How can a small protein cover a surface where aromatic and aliphatic side chains lie among both acids and bases? It has to bury the greasy groups while leaving each nearby charge with water or a partner. That is the problem this site on Clostridium dUTP diphosphatase poses for a 69-residue minibinder.

Target: MLKKDMILKMVEDQVKLDNICWERANLITPPVRNVKLALYVELGELANELNDWKYWKQNKRLNIEKIRGELADCIHFALSNLYLKKNRDWAAIKDLLDSMCGALTHIDYSVFSVLDLLEYCYLSMGVDKYERVLKWLFAIGFLTGMSFDDVVDCYYEKYEINLERQAKNY

Starting binder: SLAAFKKAMFASPERLDRMVKEQGGDYFVAKYMQSRGGKLTDDEWQELLRVALEVDRQVEEVKEERRRQ

Modelled complex:
Amino acid sequence: MLKKDMILKMVEDQVKLDNICWERANLITPPVRNVKLALYVELGELANELNDWKYWKQNKRLNIEKIRGELADCIHFALSNLYLKKNRDWAAIKDLLDSMCGALTHIDYSVFSVLDLLEYCYLSMGVDKYERVLKWLFAIGFLTGMSFDDVVDCYYEKYEINLERQAKNY
Amino acid sequence: SLAAFKKAMFASPERLDRMVKEQGGDYFVAKYMQSRGGKLTDDEWQELLRVALEVDRQVEEVKEERRRQ
């Protein structure tokens, strides 16, 4: 399966999970402002686990399992913001994902620090470029030692937990 | 300089086409960082991000002009 097709499936699956969550919350319309705020919050949680920017700390040891969890949460809300911003225009979404995967394949991310990429994520939030946020989240995964497939797997690991919670009427 | 790099990027048909295809400012930032070996001061990095937003606007203008052709 091509990388763009895997990410497109992630967007489609995220739509399904969000609809279940929003129906359970008795929401008639998507909570666009809340979903955007959630992405800001989760980027902060991810930054907290990426210790290299914390100039006051002597020991900057990483907790890889926590990083995987926070990265998955960021990807969740990045996908939601993407399709909401594009109003589920699937042709436009496919074009954006094709462009994103091209860049993701061709760019040498080793020239960036994690701090560079986090700042770029926040900048991208400010201009509503959620495919850009998603790309940089994959890049952060790479800089912490994850493959493309590892990032996809951590997303679906969290997806299944969230889906199970909805099925159990939490 | 960053200004000279931007001028060269827009003057190259290949690089301009790449910017149009790969989210303009992102491709620009990556190529500039690569040309500097990832060695920017904090001030240089902030200026690069600011210029990247300008590149985004200019690439959108190119896309719109091509669409009208």
């Amino acid at each position: 399966m091509l990388k763009k097709d895997m990410i497109l499936k992630m967007v489609e699956d995220q739509v399904k999970l969000d609809n279940i969550c929003w129906e359970r919350a008795n929401l008639i319309t998507p909570p666009v402002r809340n979903v955007k705020l959630a992405l800001y919050v989760e980027l902060g949680e991810l930054a907290n686990e990426l210790n290299d920017w914390k100039y006051w700390k002597q020991n900057k040891r990483l907790n890889i399992e926590k990083i995987r969890g926070e990265l998955a949460d960021c990807i969740h809300f990045a996908l939601s913001n993407l399709y909401l911003k594009k109003n589920r225009d699937w042709a436009a979404i496919k074009d954006l994902l094709d462009s994103m995967c091209g860049a993701l394949t061709h760019i040498d991310y080793s020239v960036f620090s994690v701090l560079d990429l986090l700042e770029y994520c926040y900048l991208s939030m400010g201009v509503d470029k959620y495919e850009r946020v998603l790309k940089w989240l994959f890049a952060i995964g790479f800089l912490t030692g994850m493959s493309f497939d590892d990032v996809v797997d951590c997303y679906y690991e969290k997806y299944e937990i969230n889906l199970e919670r909805q099925a159990k009427n939490y | 300089s960053l200004a000279a790099f931007k001028k060269a990027m827009f003057a190259s048909p290949e690089r301009l086409d790449r910017m149009v295809k790969e989210q303009g400012g992102d491709y620009f930032v990556a190529k500039y960082m690569q040309s500097r070996g990832g060695k920017l001061t904090d001030d240089e990095w902030q200026e690069l991000l600011r210029v990247a937003l300008e590149v985004d606007r200019q690439v959108e203008e190119v896309k719109e002009e091509r669409r009208r052709q």

All structures and effects described here are inferred from computation, and none is measured. Each candidate alters the parent sequence, the best binder so far. Residues are the binder's unless assigned to the target.

D26 forms salt bridges with target R132 and K135, and V29 rests against target F112 and Y120. Does D26H with V29I reduce predicted affinity?

Prediction: Yes, sharply, and no reliable binding arrangement emerges. Losing the acid beside two bases is a plausible cause, though the larger isoleucine may contribute.

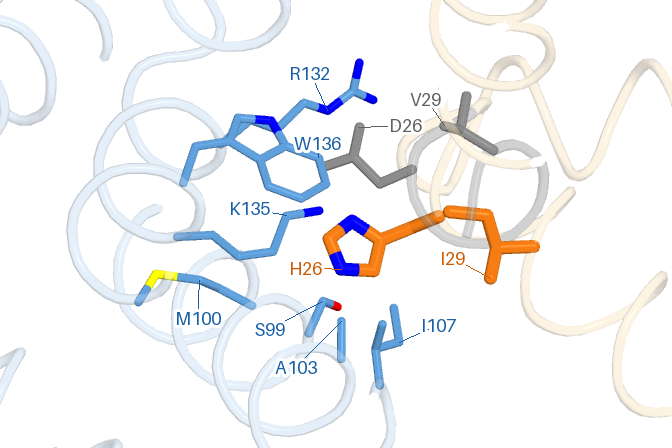
D26H and V29I near target R132, K135 and W136, with old side chains gray, new ones orange and target residues blue. The close-ups each come from a single predicted structure, whose polar contacts are dashed; the text goes by what most predictions agree on, which may be fewer bonds.

K21 makes a backbone hydrogen bond with target S99, while K31 has no lasting contact. Would you expect K21E with K31A to destabilise the complex?

Prediction: No, stability likely stays about the same, and the parent sequence is kept. E21 retains the bond, which presumably depends little on side-chain charge.

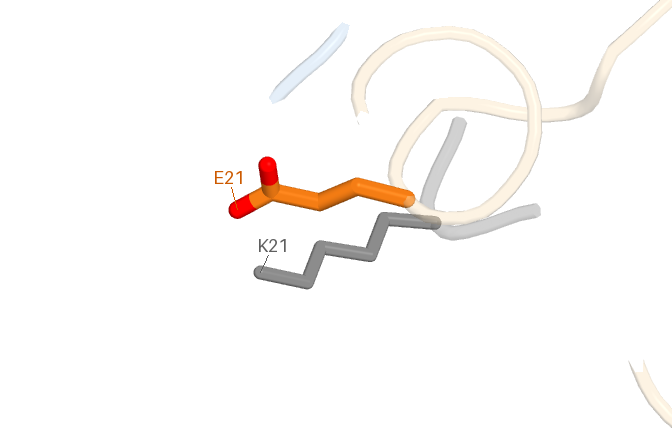
K21E, with no target residue near enough to draw.

A30 touches target I107 and F112, and Q46 hydrogen-bonds to target E119. Is A30I with Q46R better, worse or equivalent?

Prediction: A far worse binder in the model, with no dependable placement. Arginine could in principle pair with glutamate, so the contacts offer no clear explanation.

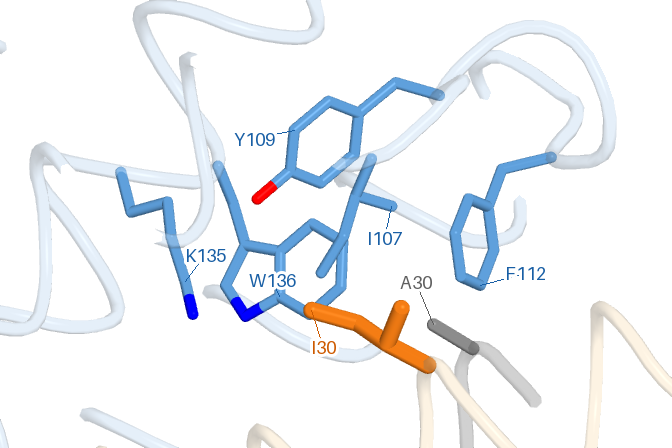
A30I near target I107, F112 and W136.

E22 lies against target G102 and A103 and hydrogen-bonds to target H106; K31, T41 and E60 lack steady contacts. Does the E22D, K31A, T41S, E60D candidate gain or lose predicted affinity?

Prediction: It gains, and becomes the parent sequence. D22 keeps the same partners, and Q23 now meets target A103 and R132. The shorter acid may let the loop settle closer, but no change can be credited alone.

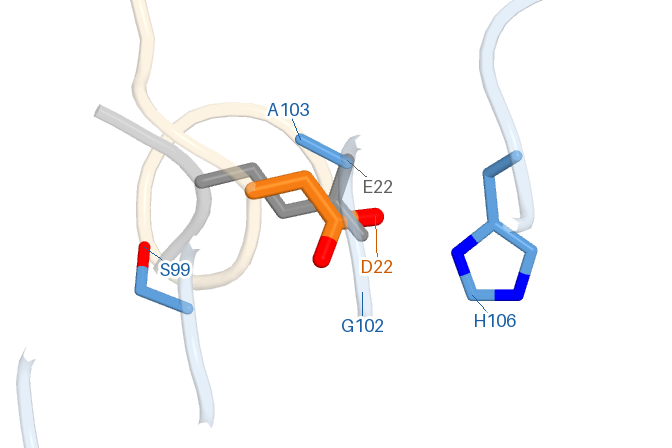
E22D near target G102, A103 and H106.

K21 has its backbone bond to target S99, and V29 sits on target F112 and Y120. Does K21A with V29Y reduce expected affinity?

Prediction: Yes, greatly, leaving the binder's position uncertain. Alanine can still form backbone bonds, so crowding by tyrosine seems the likelier cause.

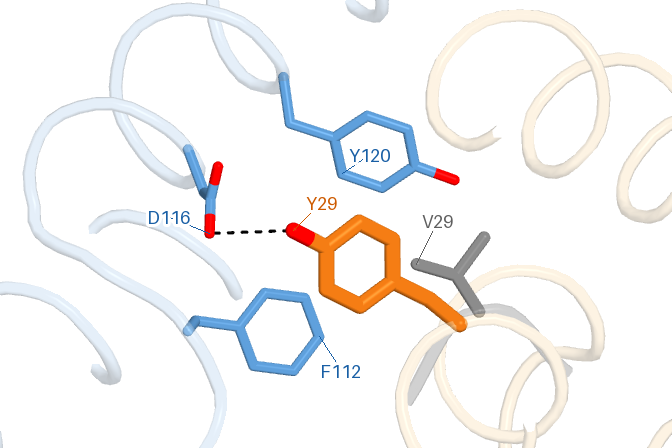
V29Y near target F112, D116 and Y120.

R18 hydrogen-bonds to target H106, M33 and Q34 touch target V111, and L49 meets target Y120 and L123. Would you expect R18S, M33K, Q34E and L49D to destabilise the complex?

Prediction: Yes, it is likely severely destabilised, with no convincing fit. Charges at 33 and 49 would probably be costly to bury against nonpolar partners.

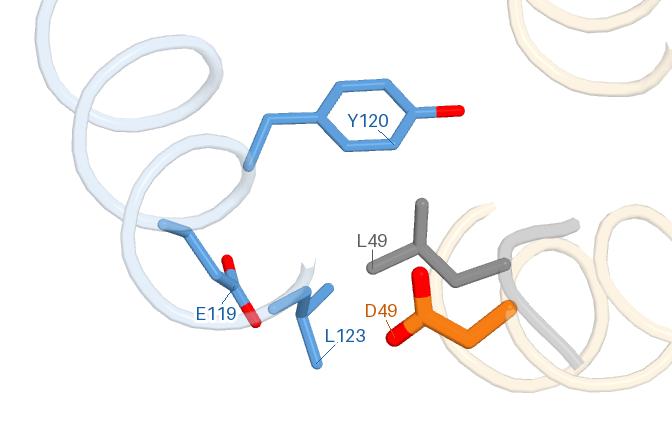
L49D overlaid on the parent's pose, near target E119, Y120 and L123.

R18 contacts target H106, A30 contacts target I107 and F112, and D26 and D56 both pair with target R132. How do R18N, D26E, A30G and D56S rate together: better, worse or equivalent?

Prediction: A much worse modelled binder, without a settled orientation. Serine removes a charge, glutamate shifts another and glycine can loosen a helix; any of these could matter.

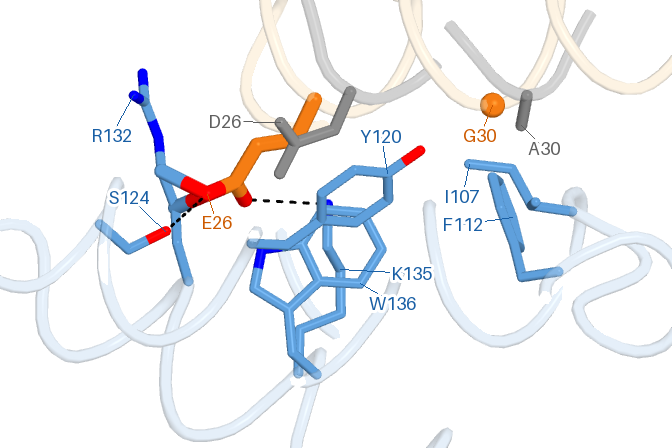
D26E and A30G near target I107, R132 and K135.

Q23 hydrogen-bonds to target K135 and nestles against target S99, M100, A103 and R132, while Y27 grazes target I107. Does Q23L with Y27F gain or lose computed affinity?

Prediction: Neither; it is about unchanged, and the parent sequence stays. L23 trades the bond to target K135 for a backbone bond to target R132, and G25 gains one to target Y120. F27 still grazes its neighbour. Gains and losses may cancel.

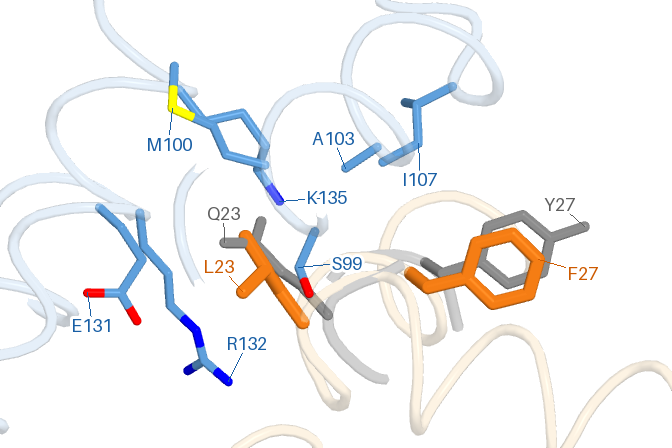
Q23L and Y27F near target M100, I107 and K135.

R18 bonds to target H106, and L49 leans on target Y120 and L123. Does R18L with L49F reduce predicted affinity?

Prediction: Yes, by a wide margin, and no trustworthy complex forms. Leucine cannot replace arginine's side-chain hydrogen bonding, and the rigid ring may fit poorly at 49.

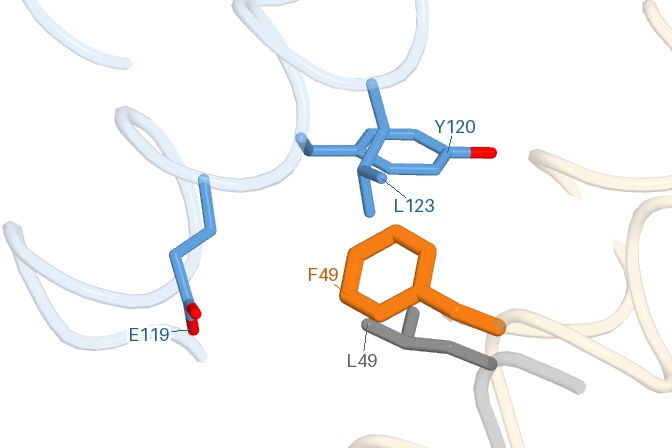
L49F near target E119, Y120 and L123.

M33 covers target V111 and F112, and Q34 also touches that valine. Would you expect M33W with Q34I to destabilise the complex?

Prediction: Yes, probably heavily, as the binder finds no definite seat. Tryptophan may be too bulky where flexible methionine fits, although its effect is not isolated.

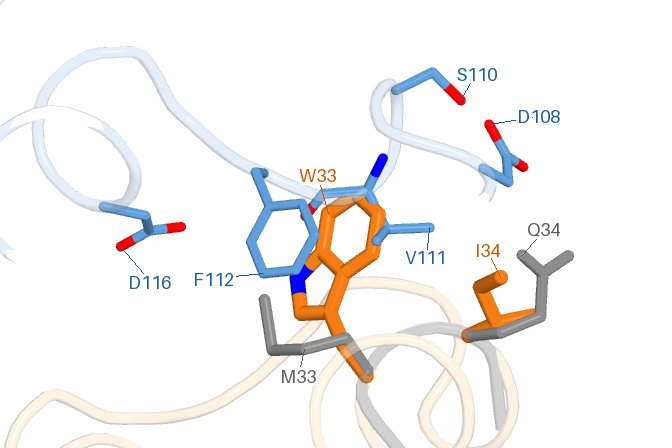
M33W and Q34I overlaid on the parent's pose, near target V111 and F112.

Q34 touches target V111, while A52 only brushes target Y120. Is Q34E with A52Q better, worse or equivalent?

Prediction: A far worse binder by computation, with its placement unresolved. Such modest contacts do not readily explain so large a loss.

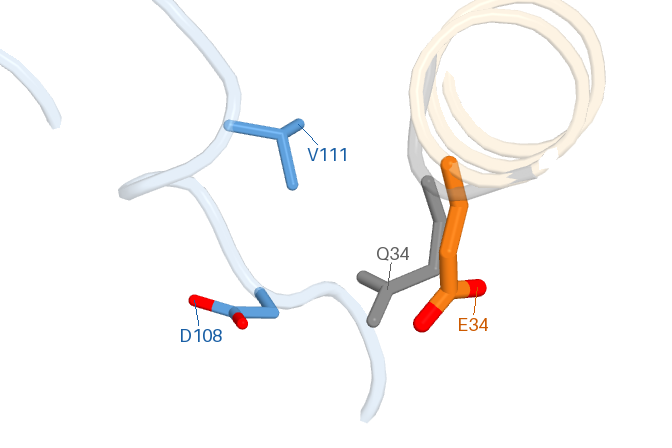
Q34E near target D108 and V111.

D22 hydrogen-bonds to target H106, and D26 bridges target R132 and K135. Does D22E with D26N gain or lose expected affinity?

Prediction: It loses a great deal, and no clear binding mode remains. The starting binder docks with E22, so suspicion falls mainly on removing the charge at 26.

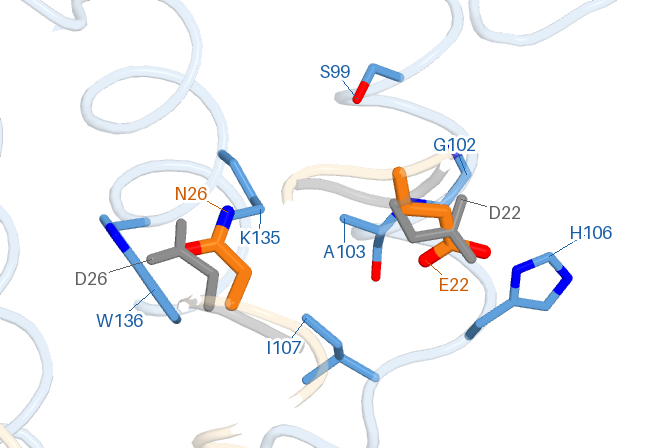
D26N and D22E overlaid on the parent's pose, near target H106, K135 and W136.

K21 has a backbone bond to target S99. W45 lies across target F112, D116 and Y120 and hydrogen-bonds to target E119. Does K21V with W45Y reduce modelled affinity?

Prediction: Yes, steeply, with no credible docking. Tyrosine may fail to reproduce the indole's breadth and bonding geometry, while valine may strain its own helix.

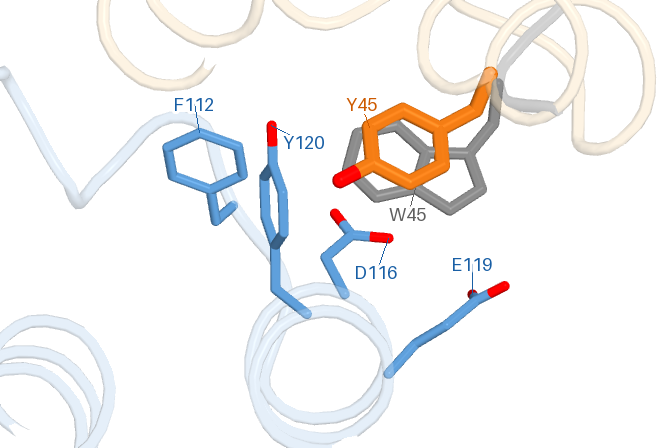
W45Y overlaid on the parent's pose, near target F112, E119 and Y120.

Q23 touches target R132 and hydrogen-bonds to target K135, and A30 meets target I107 and F112. Would you expect Q23D with A30V to destabilise the complex?

Prediction: No, it is likely stabilised, and both changes enter the parent sequence. D23 forms a salt bridge with target R132, despite the nearby negative charge of target E131, and V30 contacts target I107 and W136. D26 gains hydrogen bonds to target Y120 and W136. D22 leaves target G102 and A103 and replaces K21 in bonding to target S99. Charge pairing and fuller packing may both help.

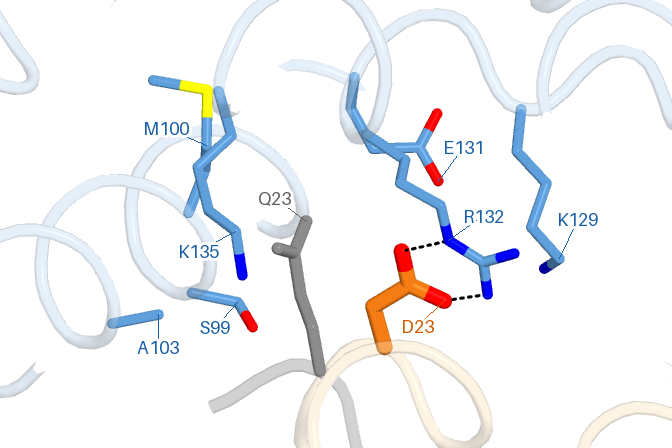
Q23D near target E131, R132 and K135.

L53 rests on target L123 and V127, while Q58 has no regular partner. Is L53P with Q58R better, worse or equivalent?

Prediction: A worse binder in the model. Neither new residue holds a contact, though D26 gains one with target K135. Proline probably costs both nonpolar packing and helix regularity.

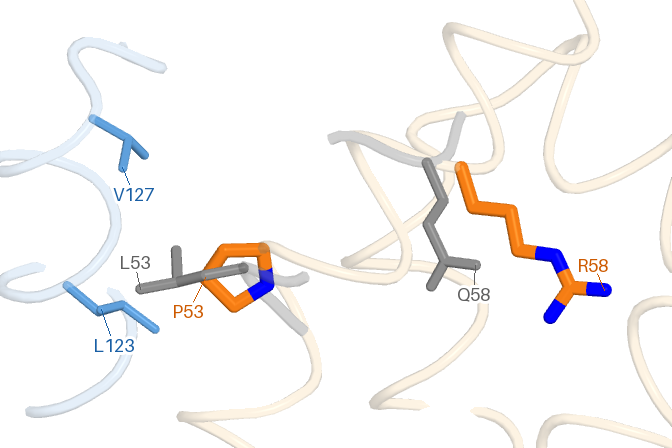
L53P and Q58R, shown with target L123 and V127.

D22 bonds to target S99, V30 meets target I107 and W136, Q34 skims the target around I107, and L49 contacts target Y120 and L123. Does the D22S, V30E, Q34E, L49Q candidate gain or lose predicted affinity?

Prediction: It loses. E30 pairs with target K135 and bonds to target Y109, but S22 gives up its hydrogen bond, Q49 loses target Y120, and D26 exchanges two hydrogen bonds for a salt bridge. The new polar contacts apparently do not repay the losses.

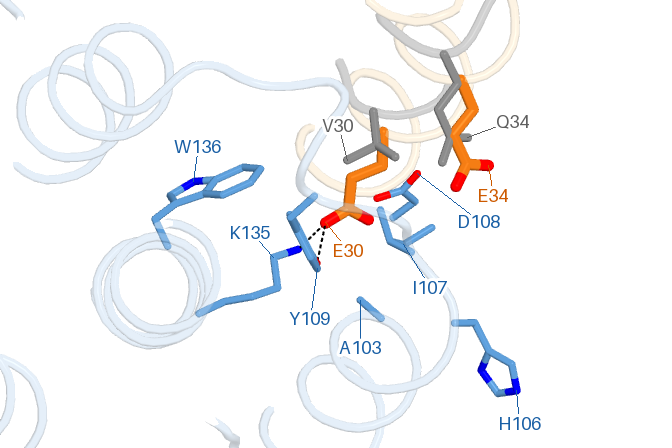
V30E and Q34E near target I107, Y109 and K135.

W45 touches target F112 and D116 and bonds to target E119, while D56 pairs with target R132. Does W45H with D56M reduce computed affinity?

Prediction: Yes, drastically. H45 bonds to target Y120 instead, M56 touches the arginine without offsetting its charge, and D22 and D26 lose hydrogen bonds. The smaller ring and missing acid may both be responsible.

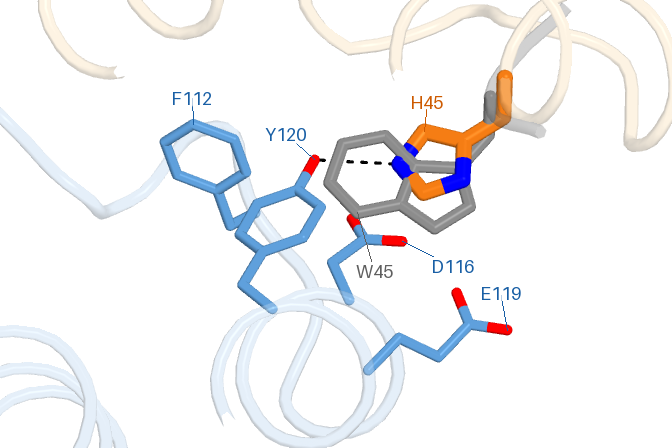
W45H near target F112, E119 and Y120.

A52 just reaches target Y120, and K63 makes no persistent contact. Would you expect A52V with K63R to destabilise the complex?

Prediction: No, it is likely stabilised, and both changes are kept. V52 lightly touches target Y120, L123 and R132, R63 remains unengaged, and D26 loses a backbone bond to target Y120. Valine may fill a small gap, though these faint contacts explain little.

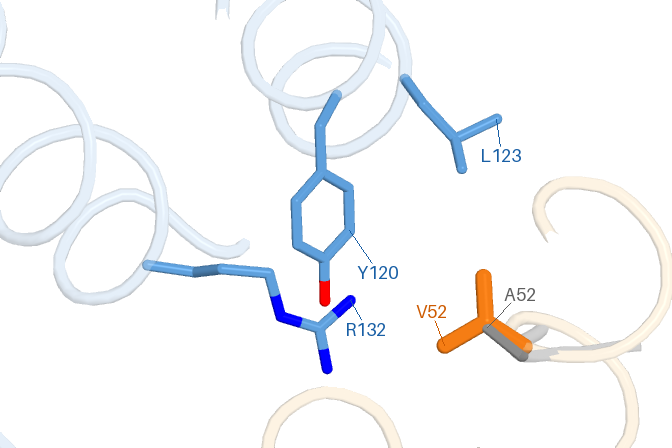
A52V near target Y120, L123 and R132.

This last candidate is the best overall and is predicted to bind far better than the starting binder, with a confidently modelled interface. It carries E22D, Q23D, A30V, K31A, T41S, A52V, E60D and K63R.

Final binder: SLAAFKKAMFASPERLDRMVKDDGGDYFVVAYMQSRGGKLSDDEWQELLRVVLEVDRQVDEVREERRRQ

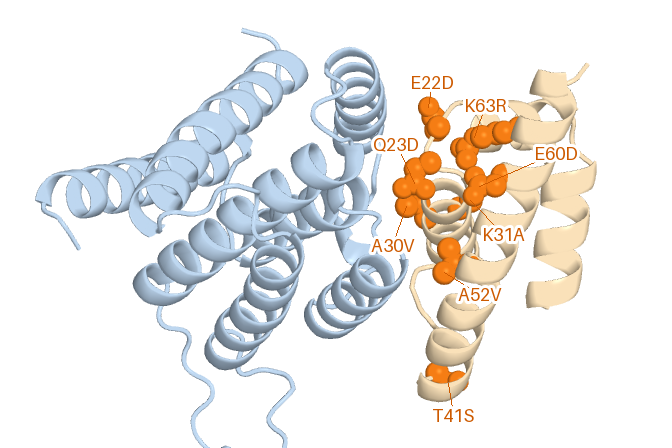
The final complex, with the target pale blue, the binder pale orange and side chains that differ from the start as orange spheres.

What, then, does this target want from a binder? The predictions favor short acids facing its basic patch: D23 and D56 for target R132, and D26 for target K135, with hydrogen bonds to target Y120 and W136. Nearby, D22 bonds to target S99.

They also favor moderately sized nonpolar side chains: V29, V30 and M33 over target I107, V111, F112, Y120 and W136, and L49 and L53 over target L123, with V52 at the edge. W45 combines a broad ring against target F112 with a hydrogen bond to target E119, which Q46 also engages.

Because the changes come in groups, the cautions are inferences. The predictions favor avoiding replacements for D26, W45 or D56, aromatic bulk at 29, 33 or 49, charged or polar groups at 33 and 49, and proline at 53. An added salt bridge alone does not ensure a better predicted binder.